Researcher: The target is a RimI-like ribosomal protein S18 acetylase from Sphingobacterium.

Target sequence: MDYITIERIGLSRQDEVIAYVLKARKELFPGLDHDRLPVDLSAFQATYIEDKQGAFLVGRNTRGDIVAAIGMLRYDGRFPFLKFRQDDAVEIVRLYVDKRYRRQGLGLKLFHALQDIARHQGVKTFYLHTHPFLSGALAFWTICGFRELVTKIHGDFETIHMLNSDLDVQVLH

Starting minibinder: RLEDDLDDVIGVEVVPIVIRNSDADEAEPRVYLFVTTRRGIYVLRDAPPVPVPVAELEEARADSEADAERLLERFRRLLRRRR

In silico complex, binder last:
Amino acid sequence: MDYITIERIGLSRQDEVIAYVLKARKELFPGLDHDRLPVDLSAFQATYIEDKQGAFLVGRNTRGDIVAAIGMLRYDGRFPFLKFRQDDAVEIVRLYVDKRYRRQGLGLKLFHALQDIARHQGVKTFYLHTHPFLSGALAFWTICGFRELVTKIHGDFETIHMLNSDLDVQVLH
Amino acid sequence: RLEDDLDDVIGVEVVPIVIRNSDADEAEPRVYLFVTTRRGIYVLRDAPPVPVPVAELEEARADSEADAERLLERFRRLLRRRR
Repeated sequence: MDYITIERIGLSRQDEVIAYVLKARKELFPGLDHDRLPVDLSAFQATYIEDKQGAFLVGRNTRGDIVAAIGMLRYDGRFPFLKFRQDDAVEIVRLYVDKRYRRQGLGLKLFHALQDIARHQGVKTFYLHTHPFLSGALAFWTICGFRELVTKIHGDFETIHMLNSDLDVQVLH
Repeated sequence: RLEDDLDDVIGVEVVPIVIRNSDADEAEPRVYLFVTTRRGIYVLRDAPPVPVPVAELEEARADSEADAERLLERFRRLLRRRR
């Protein structure tokens, strides 16, 4: 049985994680500008570690290699056409699972670990966007309880905006 | 609420998870039930996570797996009682 440890990333590991996310980004979005560091990665410490609405998780195999990632950060309100309350929303970003570890529930494990952290930090709402060309992403997020708000075209990308306001982890009696 | 969707349950999976904090020598073993319904997946757990030293993680993980079996049995009894 392959054992995957989920790790919440702090200061000592951020460079390793940034490198992993950039590699995943090149695979998922080969047409983007990869010579410029995205803002959340250039400000990783402030975005994911110091901000109380931020967190970044990875999955590591038994050899210590990162094989999956997911993050959440404060939603900045950059899509004003979206109709939801934005004060308590965080954005899910950077979901990636290595090809060899897909179809093993690792993405779902990462999301639910992140959801549990978010709930303890007072988060009520997750926002994300995804794209039809990311195979399986819409179905995955739907299973995670996200609903589609609207689909828009932004530049060359058809973008599906999704929301999840039901972050309860329930205790059986 | 899961209680409102109990007639729509189509699957239950026990999911043991360990979360480590990279800046601490501690980990949080957690056990969830993923309850799949027609309306989505509910995530249930028995108790709040308790941090443990990484050195004790294998024992804590084994304890969490035993807790998972108890949690699953309680959920199965809930389903039977509703029927």

Modeller: Every structure and binding effect here is computed, not measured.

Researcher: Is L2Y+Y32S+F75H likely to hurt binding? These binder positions lie in a loop, strand 2 and the helix, with no contacts assignable because the starting pose is uncertain.

Modeller: Yes, it likely does. The pose stays unresolved, so contacts cannot explain why.

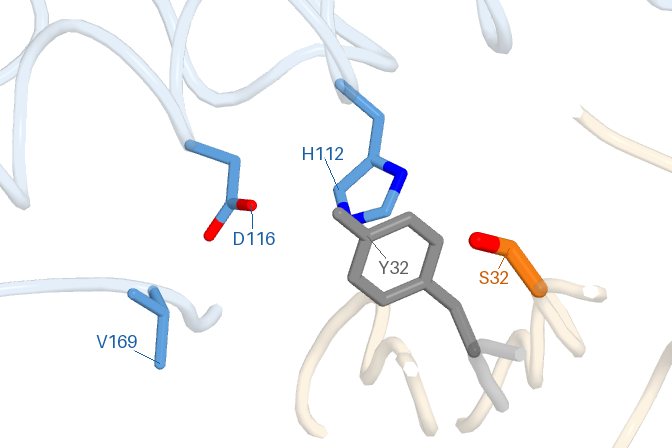
Y32S near target His112, Asp116 and Val169, with the old side chain gray, the new one orange and target residues blue. The close-ups each come from a single predicted structure, whose polar contacts are dashed; the description keeps to bonds found in a majority of the models.

Researcher: True or false: V18A+L57F+L71F, in strand 1 and the helix of that same unplaced binder, changes binding very little.

Modeller: False; predicted binding deteriorates, again without a dependable placement.

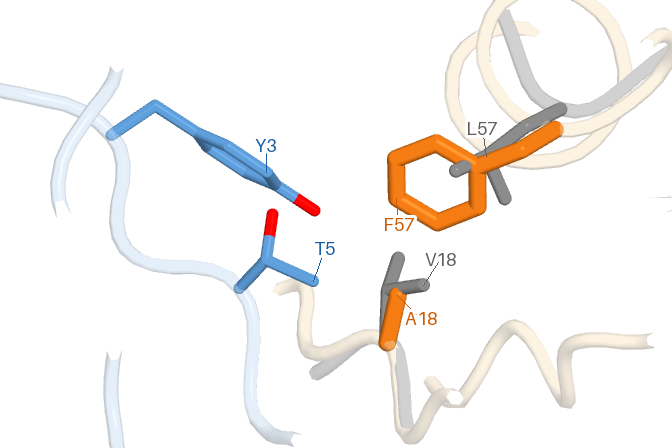
V18A and L57F with target Tyr3 and Thr5.

Researcher: How does R20D+S22E+L33Q bind compared with the start? It alters strand 1, the following loop and strand 2.

Modeller: More weakly, by prediction. It adds negative charge and removes a hydrophobic side chain, but the pose is too uncertain to blame either.

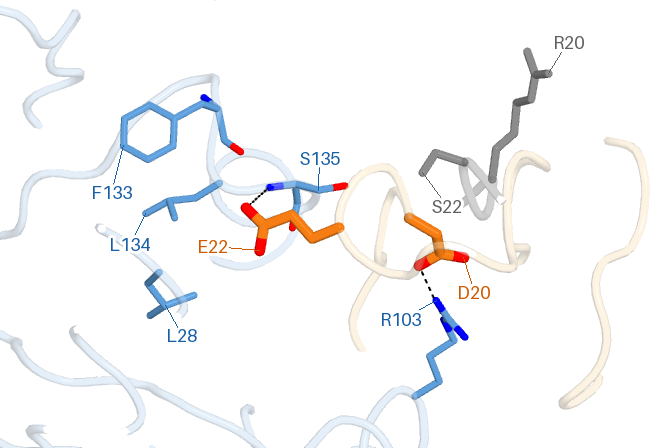
S22E and R20D with target Leu28, Arg103 and Phe133, the old binder laid onto the new pose.

Researcher: Is R20L+L33I+Y42L, one mutation per strand, worth making?

Modeller: Not for binding; little change is expected, so the start stays. A pose does emerge: binder Leu20 rests against target Thr5 and Glu7 and forms backbone hydrogen bonds with target Ile6 and Arg8, as paired strands do. Binder Ile33 and Leu42 make no lasting contact.

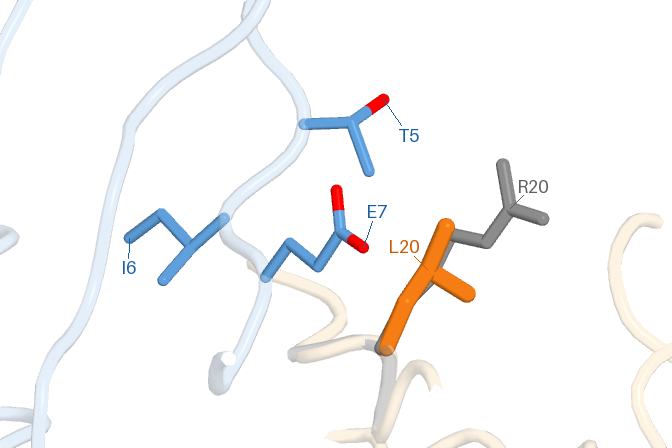
R20L with target Thr5, Ile6 and Glu7.

Researcher: Is V15A+N21D+V43A, in strands 1 and 3 of the start, a gain-of-binding mutant?

Modeller: Yes, a gain is predicted, and it becomes the current lead. Binder Ala43 sits against target His112 and bonds backbone to backbone with target Gln170. Binder Ala15 and Asp21 only graze target Lys109 and Arg8, respectively. A smaller residue 43 may let the strand approach, though no mutation is isolated.

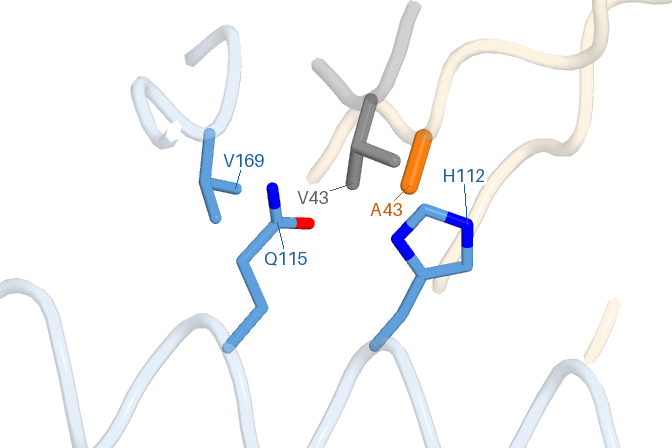
V43A with target His112, Gln115 and Val169.

Researcher: Would L2W+R20K+S22P hurt? Binder Leu2 brushes target Gln170, and binder Arg20 makes the contacts Leu20 did. Binder Ser22 lies against target Glu7 and Arg13 and hydrogen-bonds to the target backbone at Arg8 and Gly10.

Modeller: Yes, predicted binding falls and the pose becomes uncertain. Proline lacks serine's hydroxyl and backbone NH, making S22P a plausible culprit.

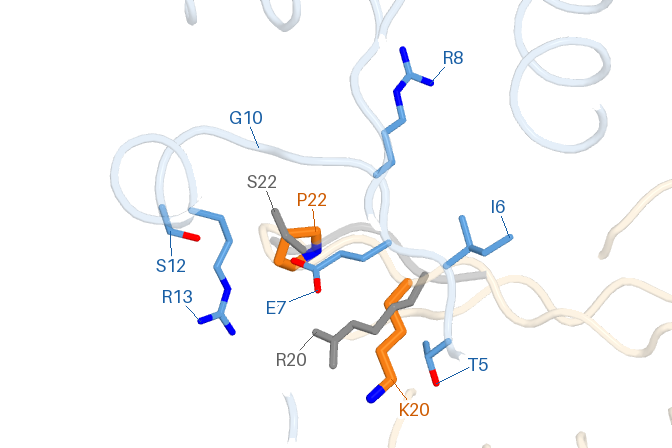
S22P and R20K with the target stretch from Thr5 to Arg13.

Researcher: True or false: E56N+D67L changes little. Binder Glu56, in a loop, and Asp67, in the helix, have no persistent target contact.

Modeller: False; predicted binding improves greatly, making this the current lead. Neither new residue engages the target, and binder Ile41 even loses a backbone bond to target Ile143. Contacts don't explain the gain. Shedding negative charge, or leucine's preference for helices, might help.

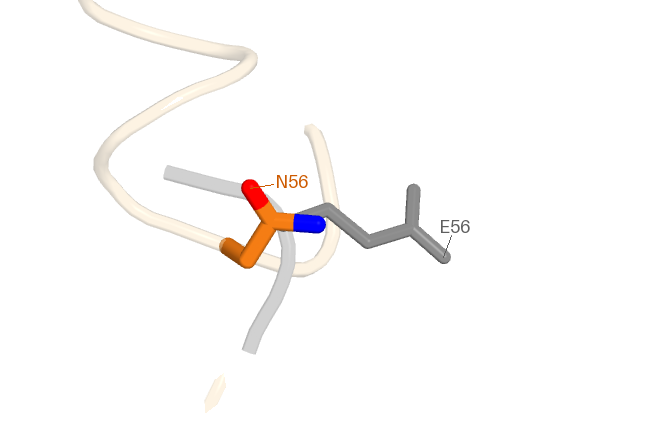
E56N, with no target residue close enough to draw.

Researcher: How does E73A+L78R compare? In the binder's helix, Glu73 has no regular partner and Leu78 skims target Leu172.

Modeller: It is predicted to bind about as well, and the current lead stays. Neither replacement holds a contact. Binder Arg45 loses its packing against target Val169 and backbone bonds to target Gln170 and Leu172, without evident cost.

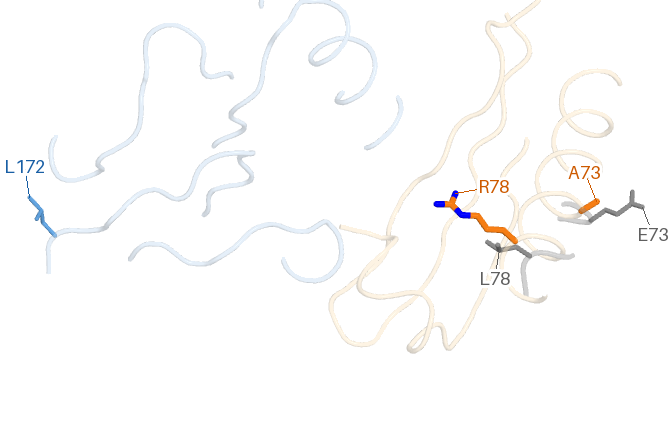
L78R and E73A with target Leu172.

Researcher: Is E26G+E73A worthwhile? Binder Glu26, in a loop, also lacks a steady target partner.

Modeller: Probably not; predicted binding falls sharply and the placement becomes unreliable. E73A was tolerated alongside L78R, so suspicion falls on glycine loosening the loop. Contacts offer no explanation.

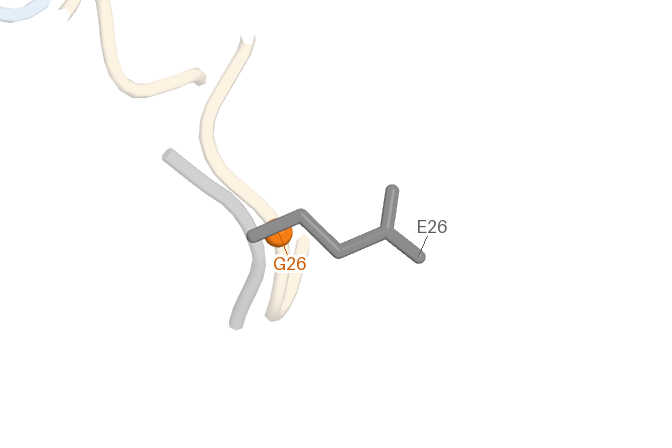
E26G, with no target residue within drawing range.

Researcher: Does P16I+A43Q gain binding? In strand 1, binder Pro16's backbone hydrogen-bonds to target Lys109, while binder Ala43 meets target His112.

Modeller: No, a large loss is predicted, with no trustworthy pose. Glutamine may crowd the target helix, and replacing proline may change the strand's shape.

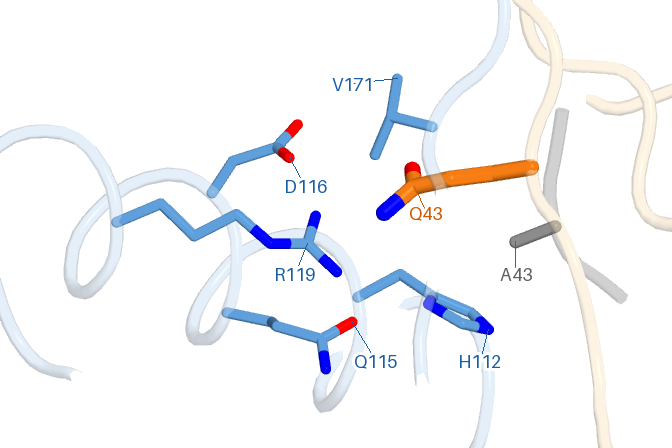
A43Q with target His112, Gln115, Asp116, Arg119 and Val171.

Researcher: Is V31A+P51Y+L78R likely to hurt? Binder Val31 in strand 2 and Pro51 in a loop make no sustained contact; Leu78 still skims target Leu172.

Modeller: No, it should help, and it becomes the current lead. Binder Arg78 now packs against target Leu172, presumably through its hydrocarbon stem, while Ala31 and Tyr51 stay unengaged. Binder Leu44 gains contact with target Val171, and binder Asp23 loses a hydrogen bond to target Leu11's backbone. L78R brought no predicted gain with E73A, so credit belongs to the combination.

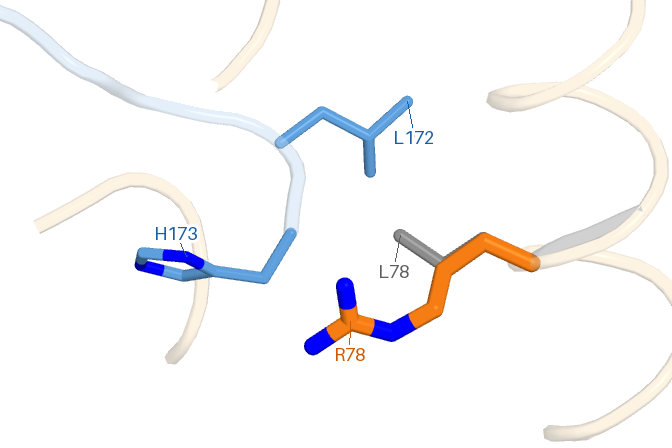
L78R with target Leu172 and His173.

Researcher: True or false: Y32E+I41Q+F75R makes little difference. Binder Tyr32 lies against target His112 and hydrogen-bonds to its backbone. Binder Ile41, in strand 3, touches target Leu108 and Ile143, and binder Phe75 touches target Leu172.

Modeller: False; predicted binding deteriorates badly and the pose is no longer credible. Polar or charged groups probably suit these largely hydrophobic contacts poorly, and binder Glu32 could repel target Asp116.

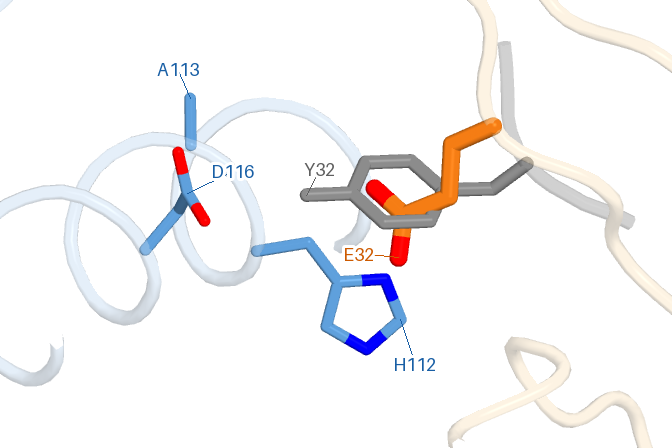
Y32E with target His112, Ala113 and Asp116.

Researcher: How does I19L+A43G compare? Binder Ile19, in strand 1, leans on target Ile6, and binder Ala43 on target His112.

Modeller: It binds far more weakly in the prediction, with no settled pose. Leucine and glycine favor strands less than the residues they replace, and glycine removes the methyl touching target His112. Either could matter.

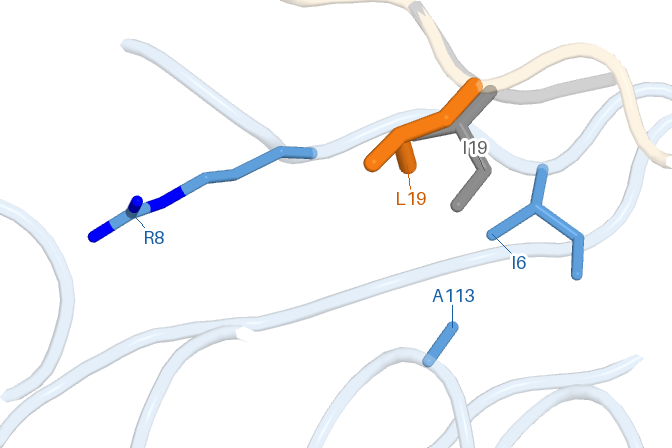
I19L with target Ile6, Arg8 and Ala113.

Researcher: Is I17N+D23T+L44W worth it? Binder Ile17, in strand 1, packs against target Lys109, and loop residue Asp23 hydrogen-bonds to target Ser12. Binder Leu44, in strand 3, covers target Gln170, Val171 and Leu172.

Modeller: Probably not; a steep fall is predicted. Binder Asn17 only grazes target Ile6, Lys109 and Ala113, Thr23 loses its partner, and Trp44 keeps leucine's contacts. Binder Ser22 gains a bond to target Arg8's backbone, but binder Leu2 and Tyr42 lose contacts with target Gln170, and binder Ser64 with target Tyr3. Poorer packing at 17 or tryptophan's bulk may unsettle the interface.

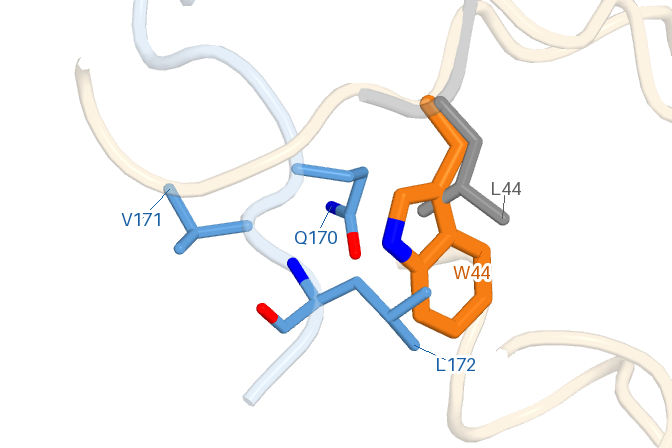
L44W with target Gln170, Val171 and Leu172.

Researcher: Does I19L+D23N+F34P count as a gain? Besides the binder's Ile19 and Asp23 contacts, it affects Phe34, which lies across target Leu108, Lys109 and His112.

Modeller: No, predicted binding drops heavily and the pose is doubtful. Proline removes the aromatic ring and probably disrupts strand 2. I19L recurs here, but never appears alone.

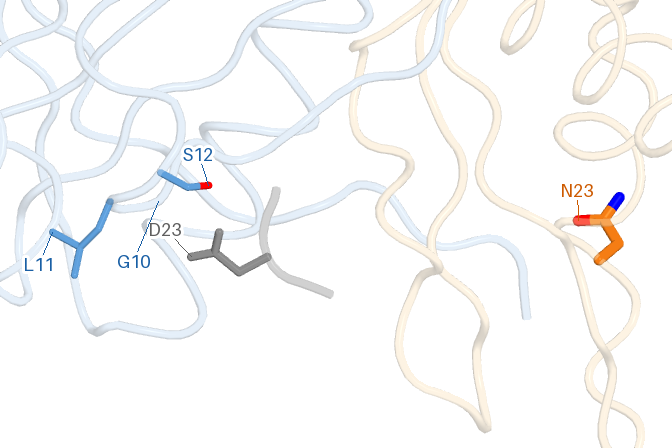
D23N with target Gly10, Leu11 and Ser12, the mutant laid onto the earlier design's pose.

Researcher: Would R30E+D46V+R61T hurt? Binder Arg30, in strand 2, forms a salt bridge with target Asp116. Binder Asp46, in strand 3, brushes target Val171 and Leu172, and the binder helix's Arg61 rests on target Tyr3.

Modeller: Yes, severely by prediction, leaving no reliable pose. Charge reversal likely turns attraction to target Asp116 into repulsion, and threonine may be too short to reach target Tyr3.

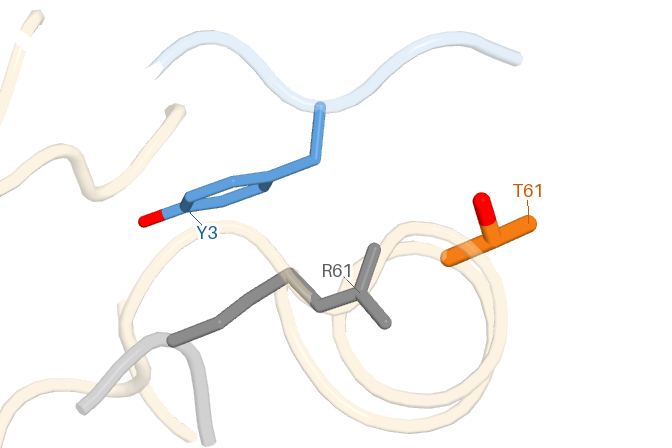
R61T with target Tyr3, the mutant laid onto the earlier design's pose.

Researcher: Which design is best overall?

Modeller: The one combining V15A+N21D+V43A, E56N+D67L and V31A+P51Y+L78R. It is predicted to bind far better than the start, with a well-defined interface.

Its sequence: RLEDDLDDVIGVEVAPIVIRDSDADEAEPRAYLFVTTRRGIYALRDAPPVYVPVANLEEARADSEALAERLLERFRRRLRRRR

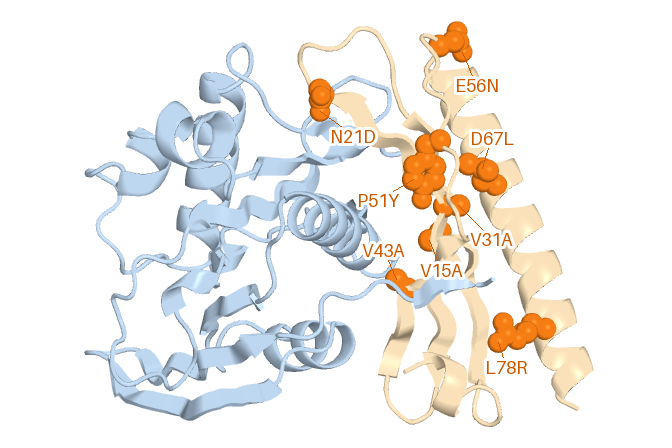
The final complex, with the target pale blue, the binder pale orange and changed side chains as orange spheres.

Researcher: What does this target want from a binder?

Modeller: The predictions favor backbone pairing along two target strands: binder Val18, Arg20 and Ser22 with target Ile6 and Arg8, and binder Arg45 and Ala47 with target Gln170 and Leu172.

They also favor hydrophobic packing. Binder Ile19 meets target Ile6, while binder Ile17, Tyr32, Phe34, Ile41 and a small Ala43 cover target Leu108, Lys109 and His112. Binder Leu44, Leu71, Phe75 and Arg78 gather around target Leu172. Positive side chains suit the target's acids, with binder Arg30 and Arg45 at target Asp116 and binder Arg1 at target Asp166.

They disfavor proline at binder positions 22 and 34, polar replacements in the hydrophobic contacts, negative charge facing target Asp116, and glycine or glutamine at binder position 43. These lessons are inferred from combined mutations, and positions away from the interface can also shift predicted binding greatly.